# Reading an antibody interface with a PemK/MazF family toxin

The target is a type II toxin-antitoxin system PemK/MazF family toxin from Verrucomicrobiota: MRLPLFSSRATSTPNLVGIQHPALDMLPTVLVCPLKDAEPVTNVRTSLEWEGREYTVLCDLARPINRRSLRRLGEVDAETSERIMEIFLNLLAL

The starting binder is an antibody Fv: VH: QVQLVQSGAEVKKPGSSVKVSCKSSGGTRGLHFYSWVRQAPGQGLDWMGGIVPILGLTAYAQKFQGRVTISADIFSNTAYMELNSLTSEDTAVYFCARLTFLRGGRIEEVWGQGTTVTVSS VL: QSALTQPPAVSGTPGQRVTISCSGSDSNMEDAYVNWYQQFPGTAPKLLIYSNNKRPSVVPDRFSGSKSGTSASLAISGLQSEDEAEYYCAAIDPKEGSVVFGGGTQLTVL

Predicted structure:
Amino acid sequence: MRLPLFSSRATSTPNLVGIQHPALDMLPTVLVCPLKDAEPVTNVRTSLEWEGREYTVLCDLARPINRRSLRRLGEVDAETSERIMEIFLNLLAL
Amino acid sequence: QVQLVQSGAEVKKPGSSVKVSCKSSGGTRGLHFYSWVRQAPGQGLDWMGGIVPILGLTAYAQKFQGRVTISADIFSNTAYMELNSLTSEDTAVYFCARLTFLRGGRIEEVWGQGTTVTVSS
Amino acid sequence: QSALTQPPAVSGTPGQRVTISCSGSDSNMEDAYVNWYQQFPGTAPKLLIYSNNKRPSVVPDRFSGSKSGTSASLAISGLQSEDEAEYYCAAIDPKEGSVVFGGGTQLTVL
Repeated sequence: MRLPLFSSRATSTPNLVGIQHPALDMLPTVLVCPLKDAEPVTNVRTSLEWEGREYTVLCDLARPINRRSLRRLGEVDAETSERIMEIFLNLLAL
Repeated sequence: QVQLVQSGAEVKKPGSSVKVSCKSSGGTRGLHFYSWVRQAPGQGLDWMGGIVPILGLTAYAQKFQGRVTISADIFSNTAYMELNSLTSEDTAVYFCARLTFLRGGRIEEVWGQGTTVTVSS
Repeated sequence: QSALTQPPAVSGTPGQRVTISCSGSDSNMEDAYVNWYQQFPGTAPKLLIYSNNKRPSVVPDRFSGSKSGTSASLAISGLQSEDEAEYYCAAIDPKEGSVVFGGGTQLTVL
């Protein structure tokens, strides 16, 4: 499974990664984790690379965003996507 | 074996409200999504809405928006559906279902036994 | 009236492969995920197929699903007398957060 990358702004630089889980498909919102430059990696924050830049995924700051506010820019590789989902499920004690 | 146990049958007058409960007997760790689906006598299935209890996120079918409230209590493993301003057209069996997403991308779904609601004068 | 069209009835004999169609429109099906449900008389529905073609672990692999454009199909291979039931498709639109069921198909095993 590959997670989508989004911008919530009028740019081509991603600032969000979506958590696509079948339980969430009926929601009018997408659950997303913020992407930040220069944030430290921790046990609840991991990294991803997109178009030669490195971002920190803030899994602990996941929040819902209206689907209509998002522009899809691409996909995260499968291994990174699995790591992000594992962290998210761990945070929920799932 | 996880079970969803729904509250008992109800007979209601037009204009009143009904609240149906759906209690999980425990179960599989995972991300839970509860849906409510009704079926009028001799008819097909009609999705009403659902909730992801741990996140507090809800969705409602447009047909029921404004008349239905779906809630959950994560500590008692119980989901609720309340339907207001009942008419005879709301006579149906009301089902709850829980979809659970497990690690490794697996899913499981379980249904309650259904709750018959009859709306008559 | 249902926004998704299913044939009202399909029949087959034990051991055969049968298919059940589900047709929608560009507005309710093109970008949707399709689920399939089985319902025996007097019981709750049971999920057979989710996300067009995926199967819960408890569902035998003789059940399969596919989706192309505005059409979806449930296939049942190795038909058994126990498969006699009502079958529903459902379209899940992630953009609008909605679920729409088809009208149902009665499968008779002869």

The site centers on the target's H21–P28 loop, flanked by P64, R67 and a helix bearing E86, L89, N90 and L92, just before the terminal L94. Numbering is sequential along each chain. Binder residues are marked VH or VL, and unmarked residues are the target's.

All structures and outcomes here are computed predictions, not laboratory measurements. Each variant is built on and compared with the incumbent, the best design so far.

## CDR-L3 and the central loop

Problem: VL S98 grazes M26. What does VL S98P do?

Solution: Predicted binding is essentially unchanged, so the incumbent stays. The proline finds no stable partner and VH W47 leaves M26, at no evident cost.

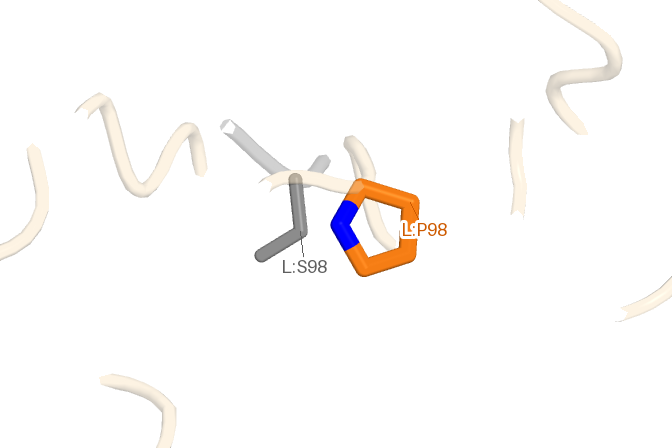
VL S98P, with the old side chain gray and the new one orange; target residues, blue in these close-ups, are too distant to appear. The close-ups each come from a single predicted structure, whose polar contacts are dashed; only those that persist from model to model count as bonds in the text.

Problem: VL D93 barely reaches D25. How does VL D93L fare?

Solution: This variant is predicted to bind more tightly and becomes the incumbent. Leucine hardly touches D25 either, but VH A59 gains M26 and VH F101 gains L24. VL Y33 moves from D25 to P22, while VH L55 loses L92. Removing a negative charge near D25 may let the loop settle better.

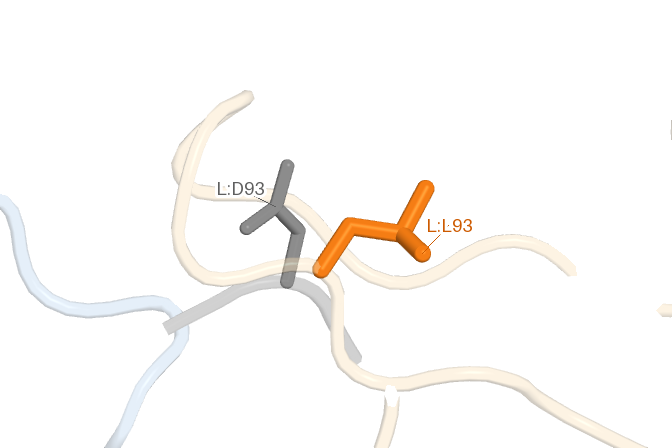
VL D93L, with no target residue near enough to draw.

Problem: VL V99 rests against M26. What follows from VL V99W?

Solution: The variant is predicted to bind more weakly and is dropped. Tryptophan touches both A23 and M26, but its bulk may crowd the residues surrounding the methionine.

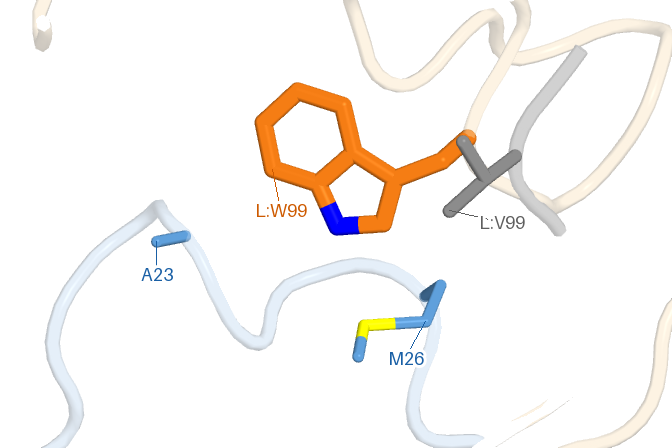
VL V99W with target A23 and M26.

## CDR-H1, CDR-H3 and their neighbors

Problem: VH R29 brushes A93 and L94. What about VH R29M?

Solution: Predicted binding holds level, and the incumbent remains. Methionine only skims L94. VH G105 and VH I107 pick up H21, while VH L31 loses L94 and VH F101 loses A23, perhaps an even trade.

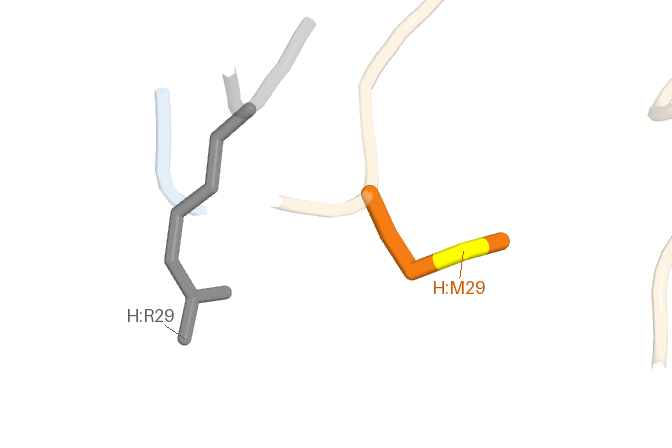
VH R29M, with the old binder overlaid on the new pose and no target residue in drawing range.

Problem: VH F101 lies against H21, A23 and L24. What is the effect of VH F101Y?

Solution: Weaker binding is predicted. Tyrosine keeps H21 but exchanges A23 and L24 for M85. Its polar hydroxyl may suit this largely nonpolar patch poorly.

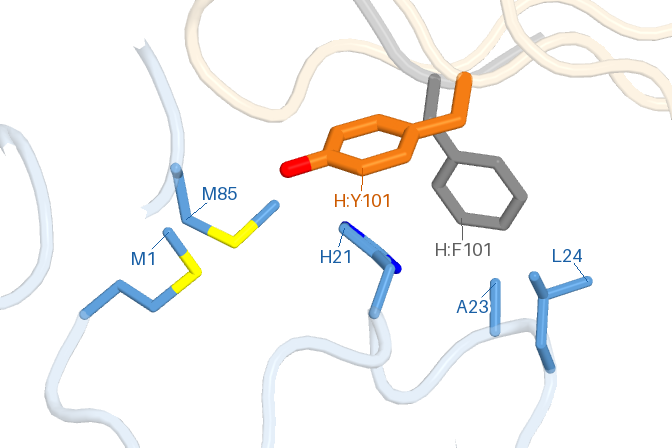
VH F101Y with target M1, H21, A23, L24 and M85.

Problem: VH F33 contacts L24 and M26, and VL P94 contacts D25. How do VH F33M and VL P94D perform together?

Solution: The pair is predicted to bind much more weakly. The pose shifts: methionine meets A23, M26 and L27, aspartate makes a backbone hydrogen bond to R68, and VH W47 and VH A59 lose M26. Giving up either the aromatic ring or the rigid proline could be responsible.

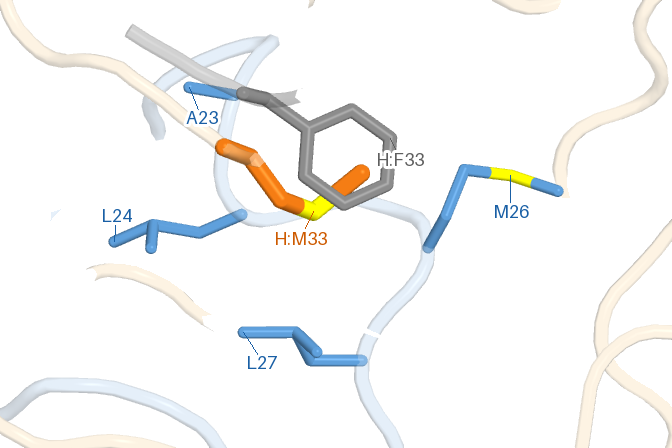
VH F33M with target A23, L24, M26 and L27.

Problem: VH R103 forms a salt bridge with E86, leans on L89, and hydrogen-bonds to N90 and the L94 backbone. What if VH R103H accompanies VH F101Y, at the H21/A23/L24 patch?

Solution: This variant is predicted to bind more weakly. Histidine hydrogen-bonds to E86 and the L94 backbone, without the salt bridge, and tyrosine again leaves A23 and L24. VH F101Y alone gave a similar setback, so histidine need not be to blame.

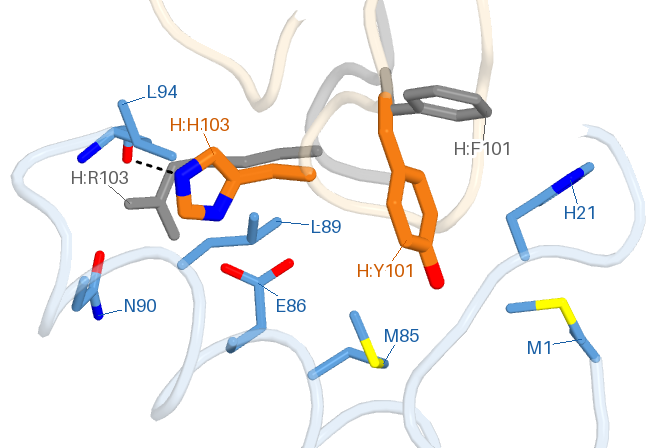
VH R103H and VH F101Y with target residues including H21, M85, E86 and L94.

## The L27 and R67 side

Problem: VH L57 sits against L27 and P64, while VL G97 grazes M26. What comes of VH L57F with VL G97K?

Solution: Predicted binding is far weaker. Phenylalanine keeps both partners and lysine reaches P28, so the contacts do not explain the loss. Added bulk or the loss of glycine's backbone freedom might, but the mutations cannot be separated.

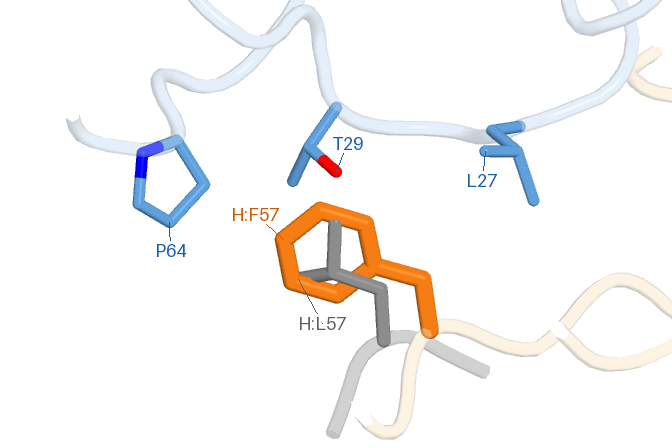
VH L57F with target L27, T29 and P64.

Problem: VL P94 touches D25. What does VL P94Y change?

Solution: The variant is predicted to bind more weakly, although tyrosine contacts D25 and R67 and adds a backbone hydrogen bond to R67. Proline may matter more for shaping CDR-L3 than for what it touches.

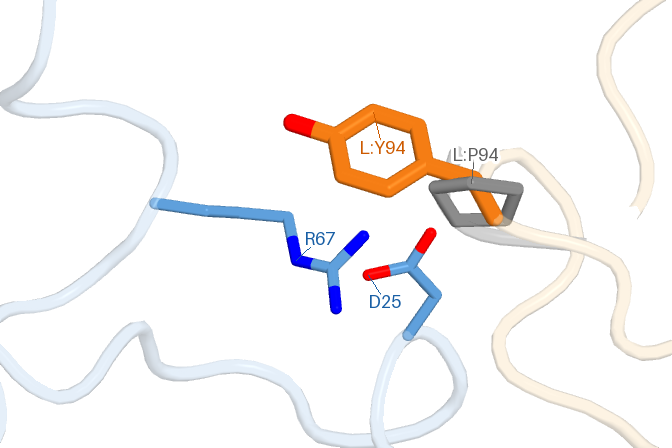
VL P94Y with target D25 and R67.

Problem: VL I92 nestles against A23, D25 and M26. How does VL I92F compare?

Solution: It is predicted to bind more weakly. The pose moves, placing phenylalanine against M26, L27, P28 and R67, while VH W47 and VH A59 lose M26. The ring is probably too large for the original fit.

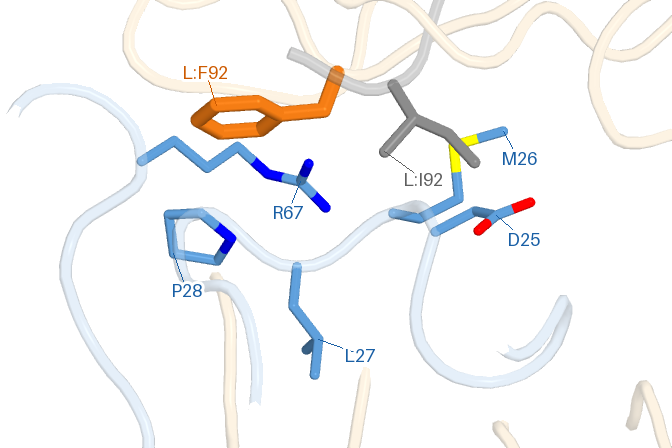
VL I92F, with the old binder overlaid on the new pose, beside target D25, M26, L27, P28 and R67.

## The helix and the H21 patch

Problem: VH R103 engages E86, L89, N90 and L94. What happens with the charge reversal VH R103E?

Solution: The variant is predicted to bind about as tightly as the incumbent, which stays. Glutamate holds no steady target contact, but VH G105 and VH I107 gain H21 and may compensate.

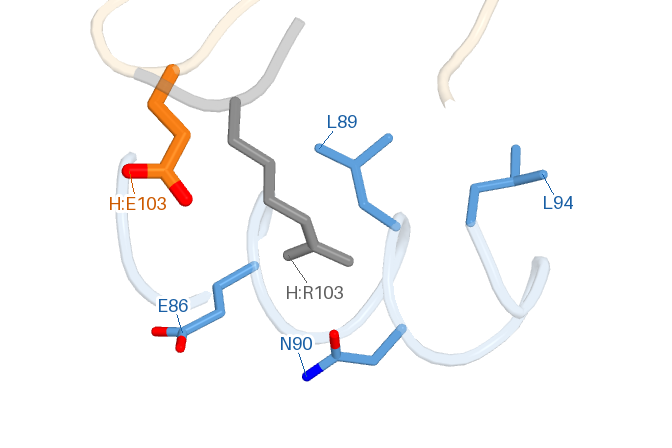
VH R103E with target E86, L89, N90 and L94.

Problem: VH L57 contacts L27 and P64, and VH F101 contacts H21, A23 and L24. What do VH L57Y and VH F101Q do together?

Solution: Much weaker binding is predicted. In a shifted pose, tyrosine trades L27 for target L31, and glutamine leaves A23 and L24 while hydrogen-bonding to the I19 and H21 backbones. Those bonds may not repay the lost nonpolar packing, though neither mutation is isolated.

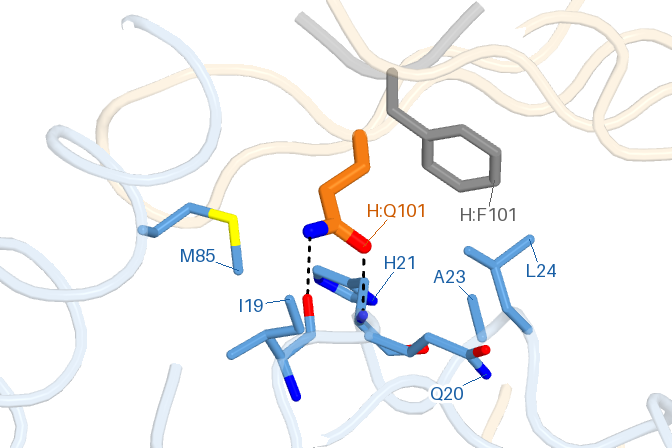
VH F101Q with target I19, Q20, H21, A23, L24 and M85.

## The rim at P22, H21 and L94

Problem: VH R29 brushes A93 and L94, and VL Y33 lies on P22. How do VH R29K and VL Y33D fare?

Solution: The pair is predicted to bind more tightly and becomes the incumbent. Lysine settles against L94, while aspartate barely reaches P22. VH L31 switches from L94 to L92, VH R103 packs against E86, and the VH G105 backbone hydrogen-bonds to H21. The binder may seat better overall, but neither mutation can claim sole credit.

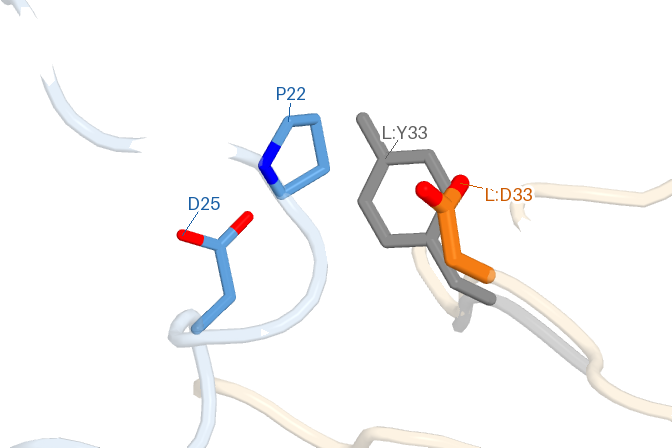
VL Y33D with target P22 and D25.

Problem: VL D33 only skims P22. What does VL D33G do?

Solution: The variant is predicted to bind far more weakly. Glycine has no lasting contact, and elsewhere VH F33 loses L24 and VH A59 loses M26. A side chain here may help organize the binding surface despite hardly touching the target.

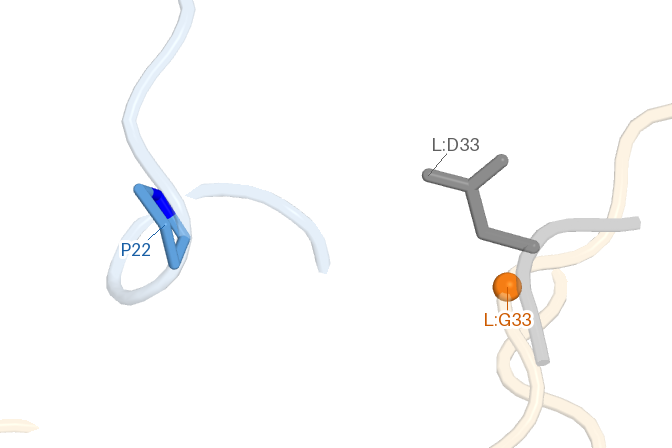
VL D33G with target P22.

Problem: The VH G105 backbone hydrogen-bonds to H21. What follows from VH G105T?

Solution: Predicted binding scarcely moves, so glycine stays. Threonine keeps the bond, which needs no side chain, and adds a contact with M1 for no clear benefit.

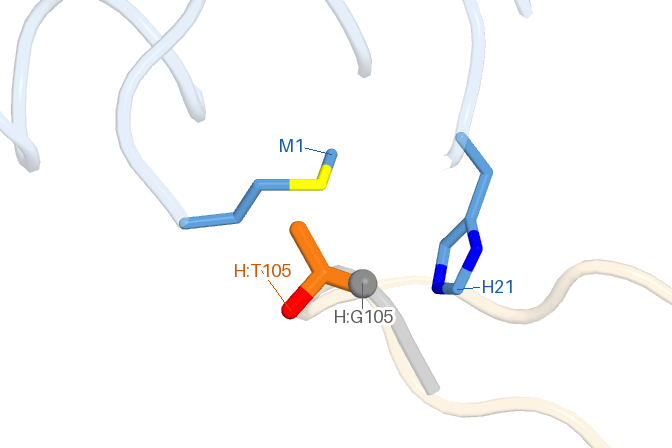
VH G105T with target M1 and H21.

Problem: VH R103 pairs with E86, and VL S98 grazes M26. What happens when VH R103E and VL S98P are combined?

Solution: This variant is predicted to bind much more weakly. Glutamate loses E86, proline touches M26, VH L31 leaves L92, and VL P94 leaves D25 and R67. Each mutation was neutral alone in an earlier incumbent, so either the combination or the changed background may account for the loss.

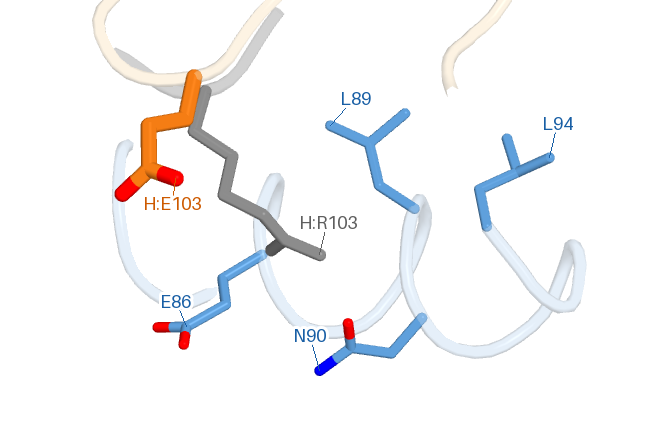
VH R103E with target E86, L89, N90 and L94.

Problem: VL D33 and VL S98 lightly touch P22 and M26, respectively. What about VL D33E with VL S98Y?

Solution: Predicted binding is weaker. Glutamate rests on P22, tyrosine hardly reaches M26, and VL P94 loses D25. Either larger side chain could disturb the neighboring loops.

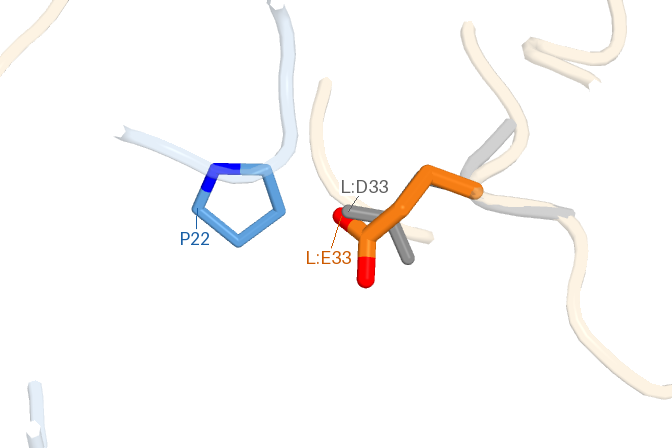
VL D33E with target P22.

## What this target wants

The best design carries VL D93L, VH R29K and VL Y33D: VH: QVQLVQSGAEVKKPGSSVKVSCKSSGGTKGLHFYSWVRQAPGQGLDWMGGIVPILGLTAYAQKFQGRVTISADIFSNTAYMELNSLTSEDTAVYFCARLTFLRGGRIEEVWGQGTTVTVSS VL: QSALTQPPAVSGTPGQRVTISCSGSDSNMEDADVNWYQQFPGTAPKLLIYSNNKRPSVVPDRFSGSKSGTSASLAISGLQSEDEAEYYCAAILPKEGSVVFGGGTQLTVL

It is predicted to bind far more tightly than the start, with moderate confidence in the modelled interface.

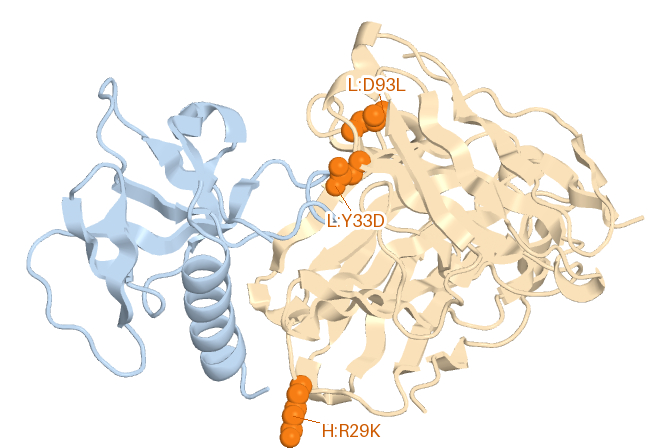
The final complex, with the target pale blue, the binder pale orange and side chains that differ from the start as orange spheres.

The predictions favor a snug nonpolar surface around the central loop. VH F33, VH W47, VH A59, VL I92 and VL V99 surround M26, VH F101 covers H21, A23 and L24, and VH L57 meets L27 and P64. Branched aliphatic side chains are preferred to aromatics at VL 92 and VL 99, phenylalanine to tyrosine at VH 101, and proline to tyrosine at VL 94.

At the rim, they favor leucine over aspartate at VL 93, near D25, and lysine at VH 29 together with aspartate at VL 33. Arginine at VH 103 complements E86 and is the safer choice, although it proved replaceable in one background.

Avoid glycine at VL 33, extra bulk around M26, and the assumption that individually neutral mutations stay neutral when combined in a new background. Additional contacts alone are a poor guide to predicted binding.